Researcher: A valine on the target sits where side chains from the binder's first and third helices converge. The target is the anti-anti-sigma regulatory factor from Thermaerobacter, and the minibinder has 69 residues.

Target sequence: MDDVLQLPAGSGHRLLLNGDLDFERAERIAAALQRYAGGPVVLDLSRCQFIDSTGIGVLVDALRSYAARGIEVTAVRVRPAVFEVLEIVGAVDVFGRGLFEIVLDEGEDA

Starting binder: SRHQLRRITTLAEQIQAEIDLNPGVSARSRELLRQIKAKIAQAQASRDPGELERLIREIAADFMEIYAQ

Structure prediction before any mutation:
């Protein structure tokens, strides 16, 4: 099962992370996010129950990379527990509270 | 809040462990973690909710600077 599922979404894609963004998956997820070069993107972390310090770094680096490359991120979908971590580390303030969509259900791969 | 401070402390411990395993981490990141730990200690001792909120925000800014490295 791939760590990141790339799904059509409007003129771009939704990148659905298939599990927790943590030390075990971080390198593979980072590579997959970096490989994306399409249109507007939704980063979907609705299947991510847990994020650690390595995973936070991956997400922050991806958001910065997309901004530098001119790839629009239209939403970052997160569960409440992950949103709280991102708020605590200042990512919500830096990237904008309106970027984050808090969701209760896991994302579908269709 | 005190819940946020506990989670901040856990995250700082995770970052310290990563730094201990990686001698290539920048001097700036090491200094930022020292500042975070000092602010955590100040926040743990504080009885002023306004000071606690301010320290949590300052710690957040320090975390983001580490991640910008």
């Amino acid at each position: 099962m791939d760590d990141v599922l790339q799904l059509p979404a409007g003129s771009g894609h939704r990148l659905l992370l298939n599990g927790d963004l943590d030390f075990e998956r971080a390198e593979r997820i980072a590579a997959a996010l970096q490989r994306y070069a399409g249109g507007p993107v939704v980063l979907d972390l609705s299947r991510c129950q847990f994020i650690d310090s390595t995973g936070i770094g991956v997400l922050v680096d991806a958001l910065r990379s997309y901004a530098a490359r001119g790839i629009e991120v239209t939403a970052v979908r997160v569960r409440p527990a992950v949103f709280e971590v991102l708020e605590i580390v200042g990512a919500v303030d830096v990237f904008g509270r309106g970027l984050f969509e808090i969701v209760l259900d896991e994302g579908e791969d269709a | 809040s005190r819940h946020q401070l506990r989670r901040i402390t856990t995250l700082a411990e995770q970052i310290q462990a990563e730094i201990d395993l990686n001698p290539g981490v920048s001097a700036r990141s090491r200094e930022l973690l020292r500042q975070i730990k000092a602010k955590i200690a100040q926040a743990q001792a504080s009885r002023d909710p306004g000071e606690l909120e301010r320290l949590i925000r300052e710690i957040a800014a320090d975390f983001m600077e580490i991640y910008a490295q």

Modeller: That is target Val89, part of a hydrophobic surface bordered by polar residues such as Ser53 and Glu84. All structures and binding outcomes here come from computation, not measurement.

Researcher: Each substitution is in the binder and is judged against the current lead, initially the starting design. Leu11, in helix 1, rests against target Ser53, Ile56 and Val89. Characterise the binding outcome of p.Leu11Asp.

Modeller: Predicted binding is severely impaired, and no reliable bound arrangement emerges. Aspartate probably fills the space poorly while forcing a charge against nonpolar side chains.

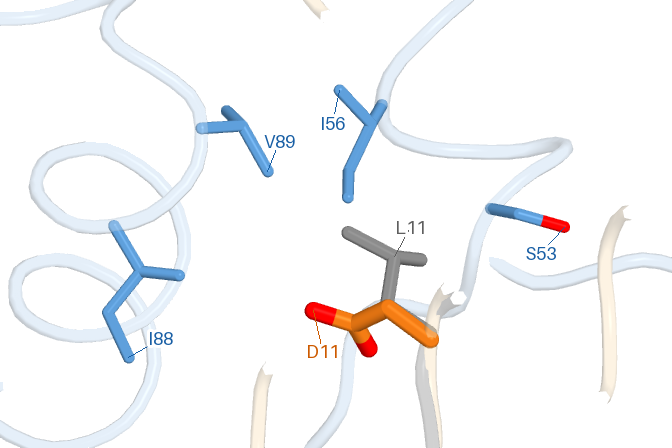
The p.Leu11Asp variant laid onto the earlier pose, with the old side chain gray, the new one orange, and target Ser53, Ile56, Ile88 and Val89 blue. Throughout, dashed lines are the polar contacts of just the one model drawn; the text counts only contacts that most of the models share.

Researcher: Phe63, in helix 3, also touches target Val89. Would you expect p.Phe63Leu to destabilise the complex?

Modeller: Yes, it is likely destabilised. Leucine still reaches Val89, but binder Leu11 no longer does. The larger ring may help organise the packing between the helices.

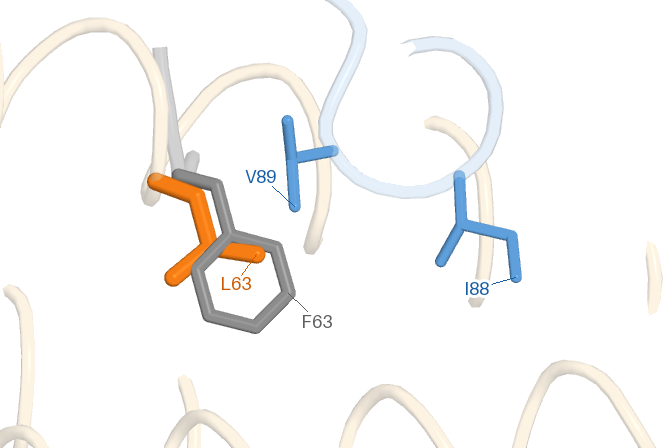
The p.Phe63Leu substitution beside target Ile88 and Val89.

Researcher: Ala68, near the end of helix 3, only grazes target Arg64. How does p.Ala68Met fare?

Modeller: It is predicted to fare better and becomes the current lead. Methionine lies against Arg64, and a backbone hydrogen bond to that arginine shifts from binder Tyr67 to Met68. The longer side chain plausibly adds packing beyond alanine's reach.

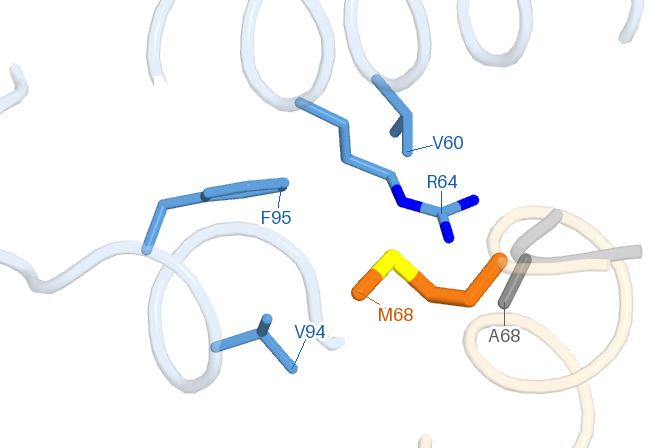
The p.Ala68Met substitution with target Val60, Arg64, Val94 and Phe95.

Researcher: Neighbouring Tyr67 covers target Ile56, Gly57 and Val60 and hydrogen-bonds to the Ser53 backbone. What's the verdict on p.Tyr67Phe?

Modeller: No real change is predicted, so tyrosine stays. Phenylalanine lacks the hydrogen bond but keeps the packing and adds target Val89, suggesting that the ring matters more than its hydroxyl.

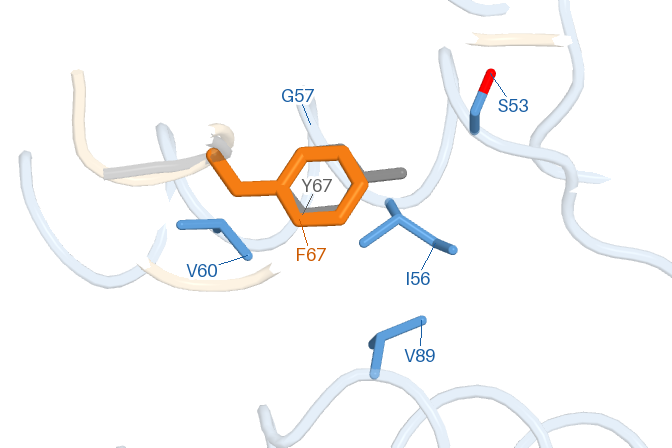
The p.Tyr67Phe substitution among target Ser53, Ile56, Gly57, Val60 and Val89.

Researcher: Ile15, in helix 1, just brushes target Ser53. Would p.Ile15Met make a stronger or weaker candidate?

Modeller: Stronger, by prediction, and it is carried forward. Methionine itself hardly meets Ser53 either. Elsewhere, binder Leu11 gains target Val85 and binder Glu18 settles against Ser53, while binder Met64 loses target Val60. The benefit may therefore be indirect.

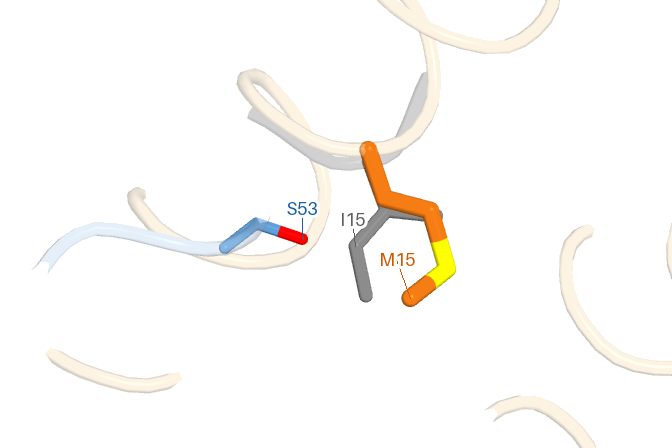
The p.Ile15Met substitution near target Ser53.

Researcher: Further along helix 1, Glu18 touches target Ser53 and Thr54, hydrogen-bonding to the threonine's backbone and side chain. How would you characterise p.Glu18Gln?

Modeller: Predicted binding is essentially unchanged, and glutamate stays. Glutamine trades those contacts for target Phe23. Hydrogen bonds at an interface's edge compete with water, so these may bring little net gain.

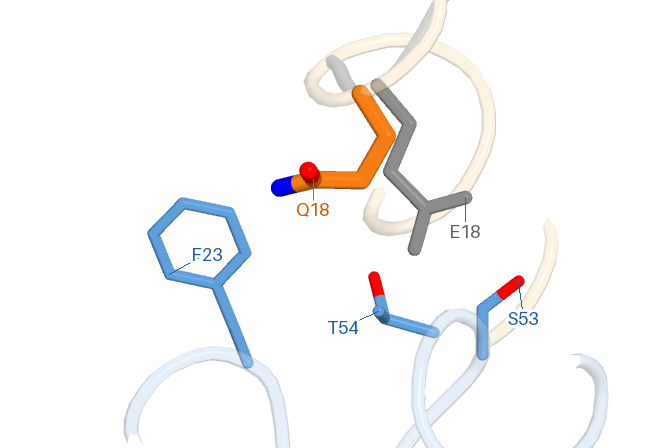
The p.Glu18Gln substitution with target Phe23, Ser53 and Thr54.

Researcher: Tyr67 now hydrogen-bonds to both backbone and side chain of target Ser53, still covering Ile56, Gly57 and Val60. Would p.Tyr67Met destabilise the complex?

Modeller: Yes, a large destabilisation is expected. Methionine retains only Ile56, although binder Met64 regains target Val60. A flexible chain probably cannot replace a flat ring over the surface that glycine leaves open.

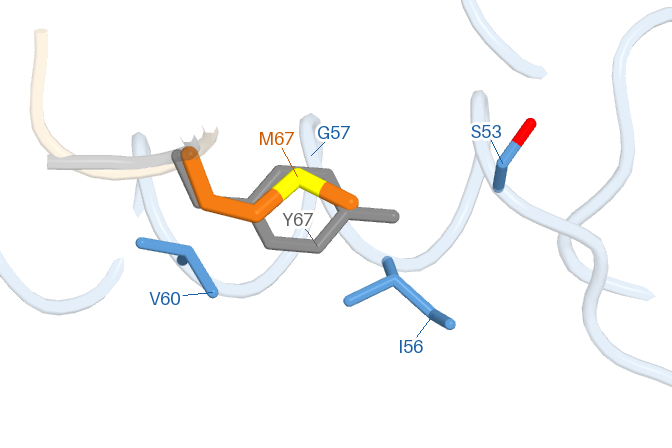
The p.Tyr67Met substitution beside target Ser53, Ile56, Gly57 and Val60.

Researcher: Met64, in helix 3, contacts target Val89, Gly90, Ala91 and Val94. How does p.Met64Ile fare against the current lead?

Modeller: About equally in the predictions, so methionine remains. Isoleucine keeps the packing with Gly90, Ala91 and Val94 and meets Val89 through a hydrogen bond between backbones. This patch seems to accept different hydrophobic shapes.

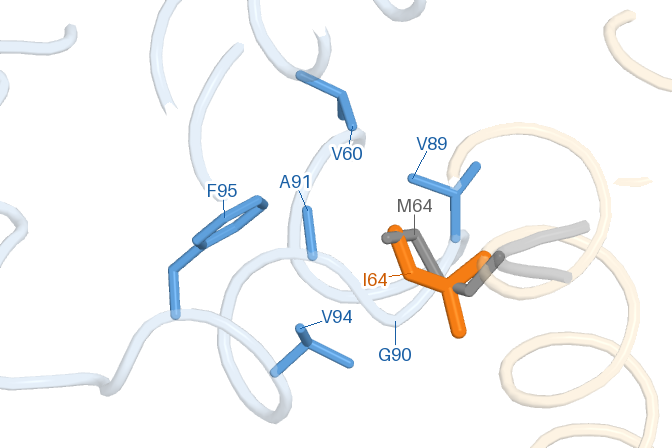
The p.Met64Ile substitution with target Val89, Gly90, Ala91 and Val94.

Researcher: A helical turn earlier, Ala60 sits against target Val89. What's the binding verdict on p.Ala60Phe?

Modeller: Unfavorable, with much weaker predicted binding. The ring lands on target Ile88 instead, and binder Gln4 loses its contact there. Binder Leu11 exchanges target Val85 for Val89. The added bulk likely disturbs a close fit.

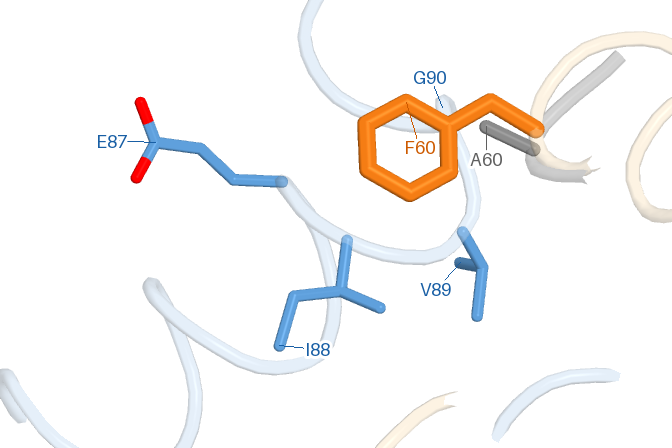
The p.Ala60Phe substitution near target Glu87, Ile88, Val89 and Gly90.

Researcher: Ile8, in helix 1, leans on target Ile88. Is p.Ile8Leu a stronger or weaker candidate?

Modeller: Stronger, as modelled, and it becomes the current lead. Leucine keeps Ile88, while binder Leu11 gains target Val89 and binder Met68 gains target Val94. Moving the branch away from the backbone generally suits helices and may let this binder seat more snugly.

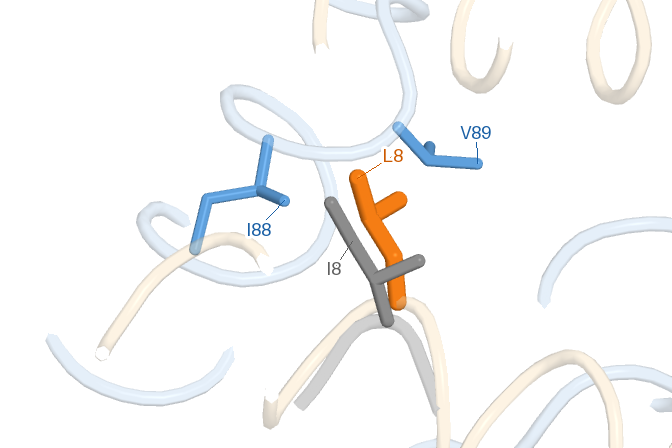
The p.Ile8Leu substitution beside target Ile88 and Val89.

Researcher: Ile19, also in helix 1, makes no lasting contact with the target. Characterise the outcome of p.Ile19Val.

Modeller: Computed binding is about the same, so isoleucine stays. Valine does not engage the target either, which probably explains the indifference.

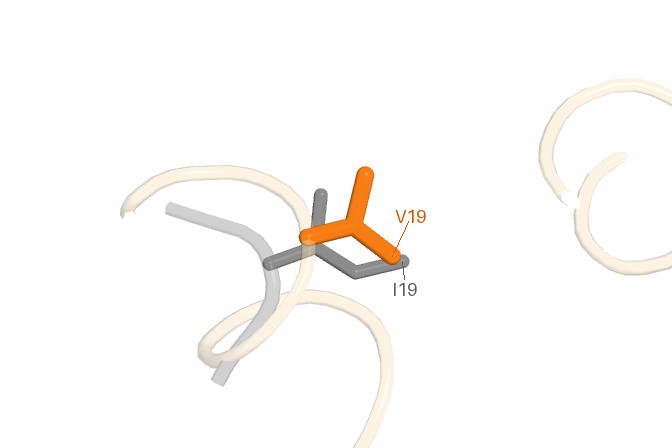
The p.Ile19Val substitution, with no target residue near enough to draw.

Researcher: Leu11 now nestles among target Ser53, Ile56, Val85 and Val89. Would you expect p.Leu11Gln to destabilise the complex?

Modeller: Yes, severely, according to the prediction. Glutamine only skims those residues, and binder Gln14 and Tyr67 lose their hydrogen bonds to the Ser53 backbone. New contacts from binder Glu18 and Met64 do not compensate. Even an uncharged polar group seems ill suited here.

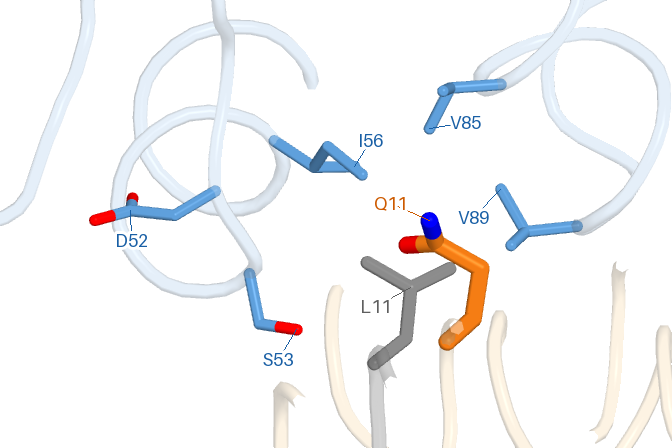
The p.Leu11Gln substitution among target Ser53, Ile56, Val85 and Val89.

Researcher: Ala60 still touches target Val89. How does p.Ala60Phe fare now that the binder carries Leu8?

Modeller: It is predicted to fare far worse, this time without a dependable docked structure. Leu8 apparently makes no room for the ring.

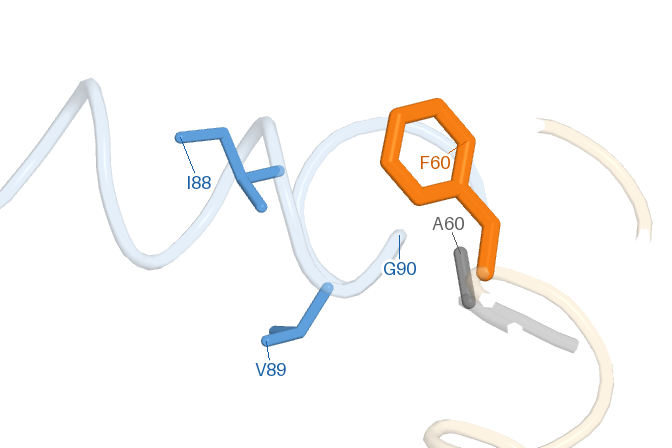
The p.Ala60Phe substitution with target Ile88, Val89 and Gly90.

Researcher: Met64 still lies across target Val89, Gly90, Ala91 and Val94. What's the verdict on p.Met64Glu?

Modeller: Unfavorable: much weaker binding is expected. Glutamate keeps only Val94, binder Leu11 and Ala60 both lose Val89, and contacts around binder Tyr67 and Met68 rearrange. The cost of burying a charge on this nonpolar patch is the likely cause.

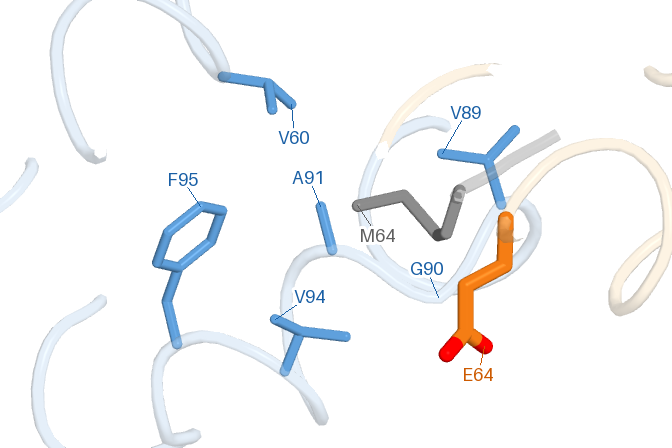
The p.Met64Glu substitution beside target Val89, Gly90, Ala91 and Val94.

Researcher: Returning to Leu11 and its target partners Ser53, Ile56, Val85 and Val89, would p.Leu11Met be stronger or weaker?

Modeller: Far weaker, the prediction suggests. Methionine holds Ile56 and Val89 but loses Ser53 and Val85. Binder Met15 picks up Ser53, while binder Met68 loses target Val94. Hydrophobicity alone seems insufficient, and leucine's branched shape probably matters too.

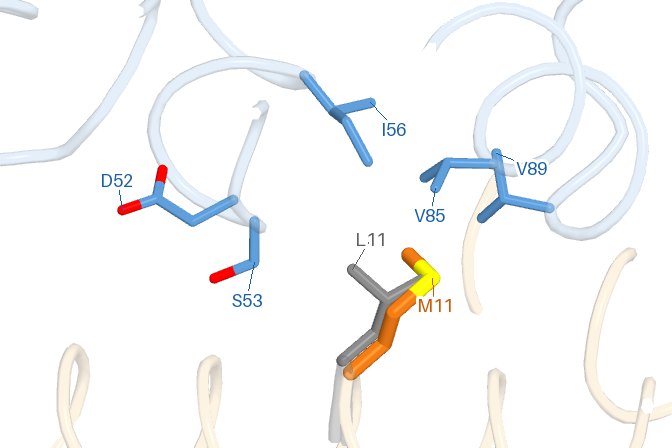
The p.Leu11Met substitution among target Ser53, Ile56, Val85 and Val89.

Researcher: Glu18 currently touches target Thr54 and hydrogen-bonds to it. How would you characterise p.Glu18Thr?

Modeller: Modelled binding is effectively unchanged, and glutamate is kept. Threonine also hydrogen-bonds to Thr54. Together with the glutamine variant, this suggests that the negative charge is dispensable.

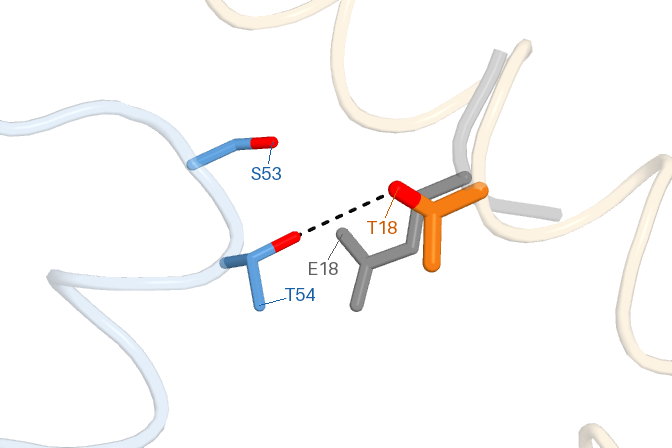
The p.Glu18Thr substitution near target Ser53 and Thr54.

Researcher: Gln14, in helix 1, lies against target Asp52 and hydrogen-bonds to the Ser53 backbone. Would p.Gln14Arg destabilise the complex?

Modeller: Yes, it is predicted to be greatly destabilised. Arginine forms no salt bridge with Asp52, giving up glutamine's contacts to rest on target Phe50. It may be too long to reproduce the hydrogen bond.

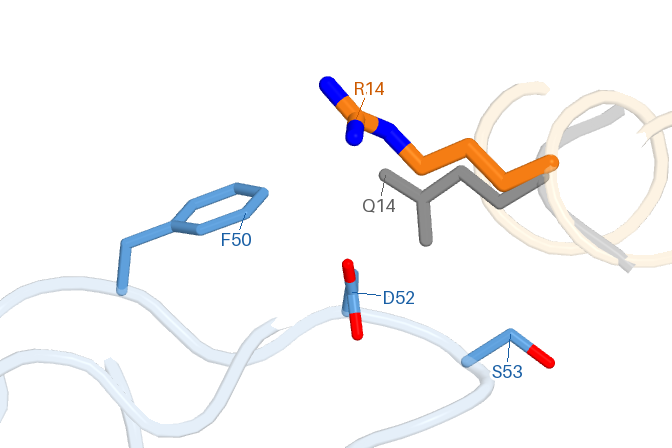
The p.Gln14Arg substitution with target Phe50, Asp52 and Ser53.

Researcher: At Ala60, against target Val89, how does p.Ala60Tyr fare?

Modeller: Far worse in the prediction, with no trustworthy placement on the target. As with phenylalanine, crowding is the likely explanation.

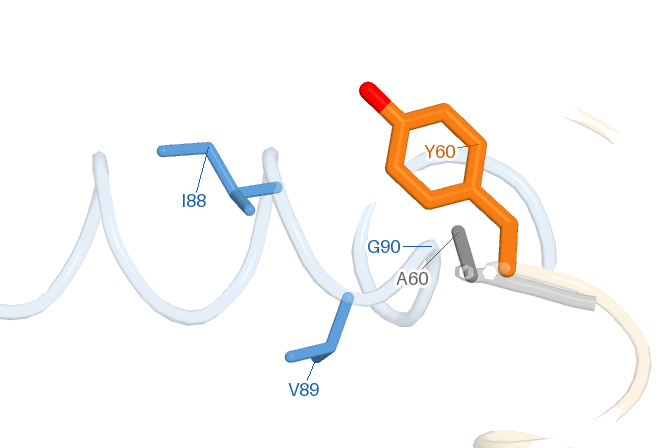
The p.Ala60Tyr substitution beside target Ile88, Val89 and Gly90.

Researcher: Which design comes out best overall?

Modeller: The one carrying p.Ile8Leu, p.Ile15Met and p.Ala68Met. It is predicted to bind far better than the start, with a confidently modelled interface.

Final binder: SRHQLRRLTTLAEQMQAEIDLNPGVSARSRELLRQIKAKIAQAQASRDPGELERLIREIAADFMEIYMQ

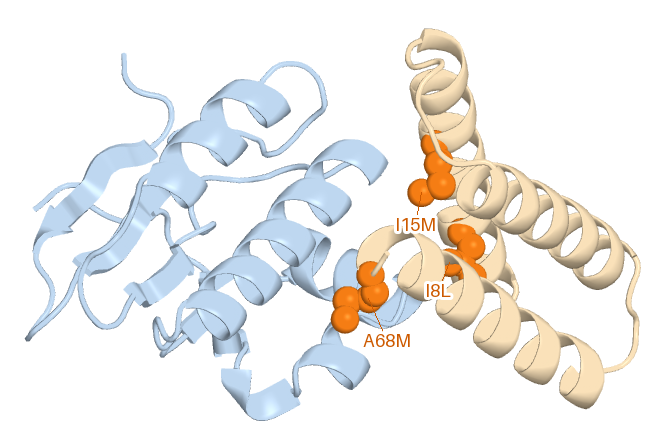
The whole final complex, with the target pale blue, the binder pale orange, and the substituted side chains Leu8, Met15 and Met68 as orange spheres.

Researcher: What does this target want from a binder?

Modeller: The predictions favor closely fitted hydrophobic packing around target Ile56, Ile88 and Val89. On the binder, that means leucine at 8 and 11, small alanine at 60, phenylalanine at 63, methionine or isoleucine at 64, and an aromatic ring at 67. Methionine is favored at 68, beside target Arg64, and for less clear reasons at 15.

Among the binder's polar residues, glutamine is preferred over arginine at 14, while 18 accepts glutamate, glutamine or threonine. Binder His3 and Arg7 pair with target Glu84, though no variant tests them. The predictions argue most strongly against bulky rings at 60, a negative charge at 64, losing the ring at 67, arginine at 14, and replacing Leu11 with a polar residue or even methionine.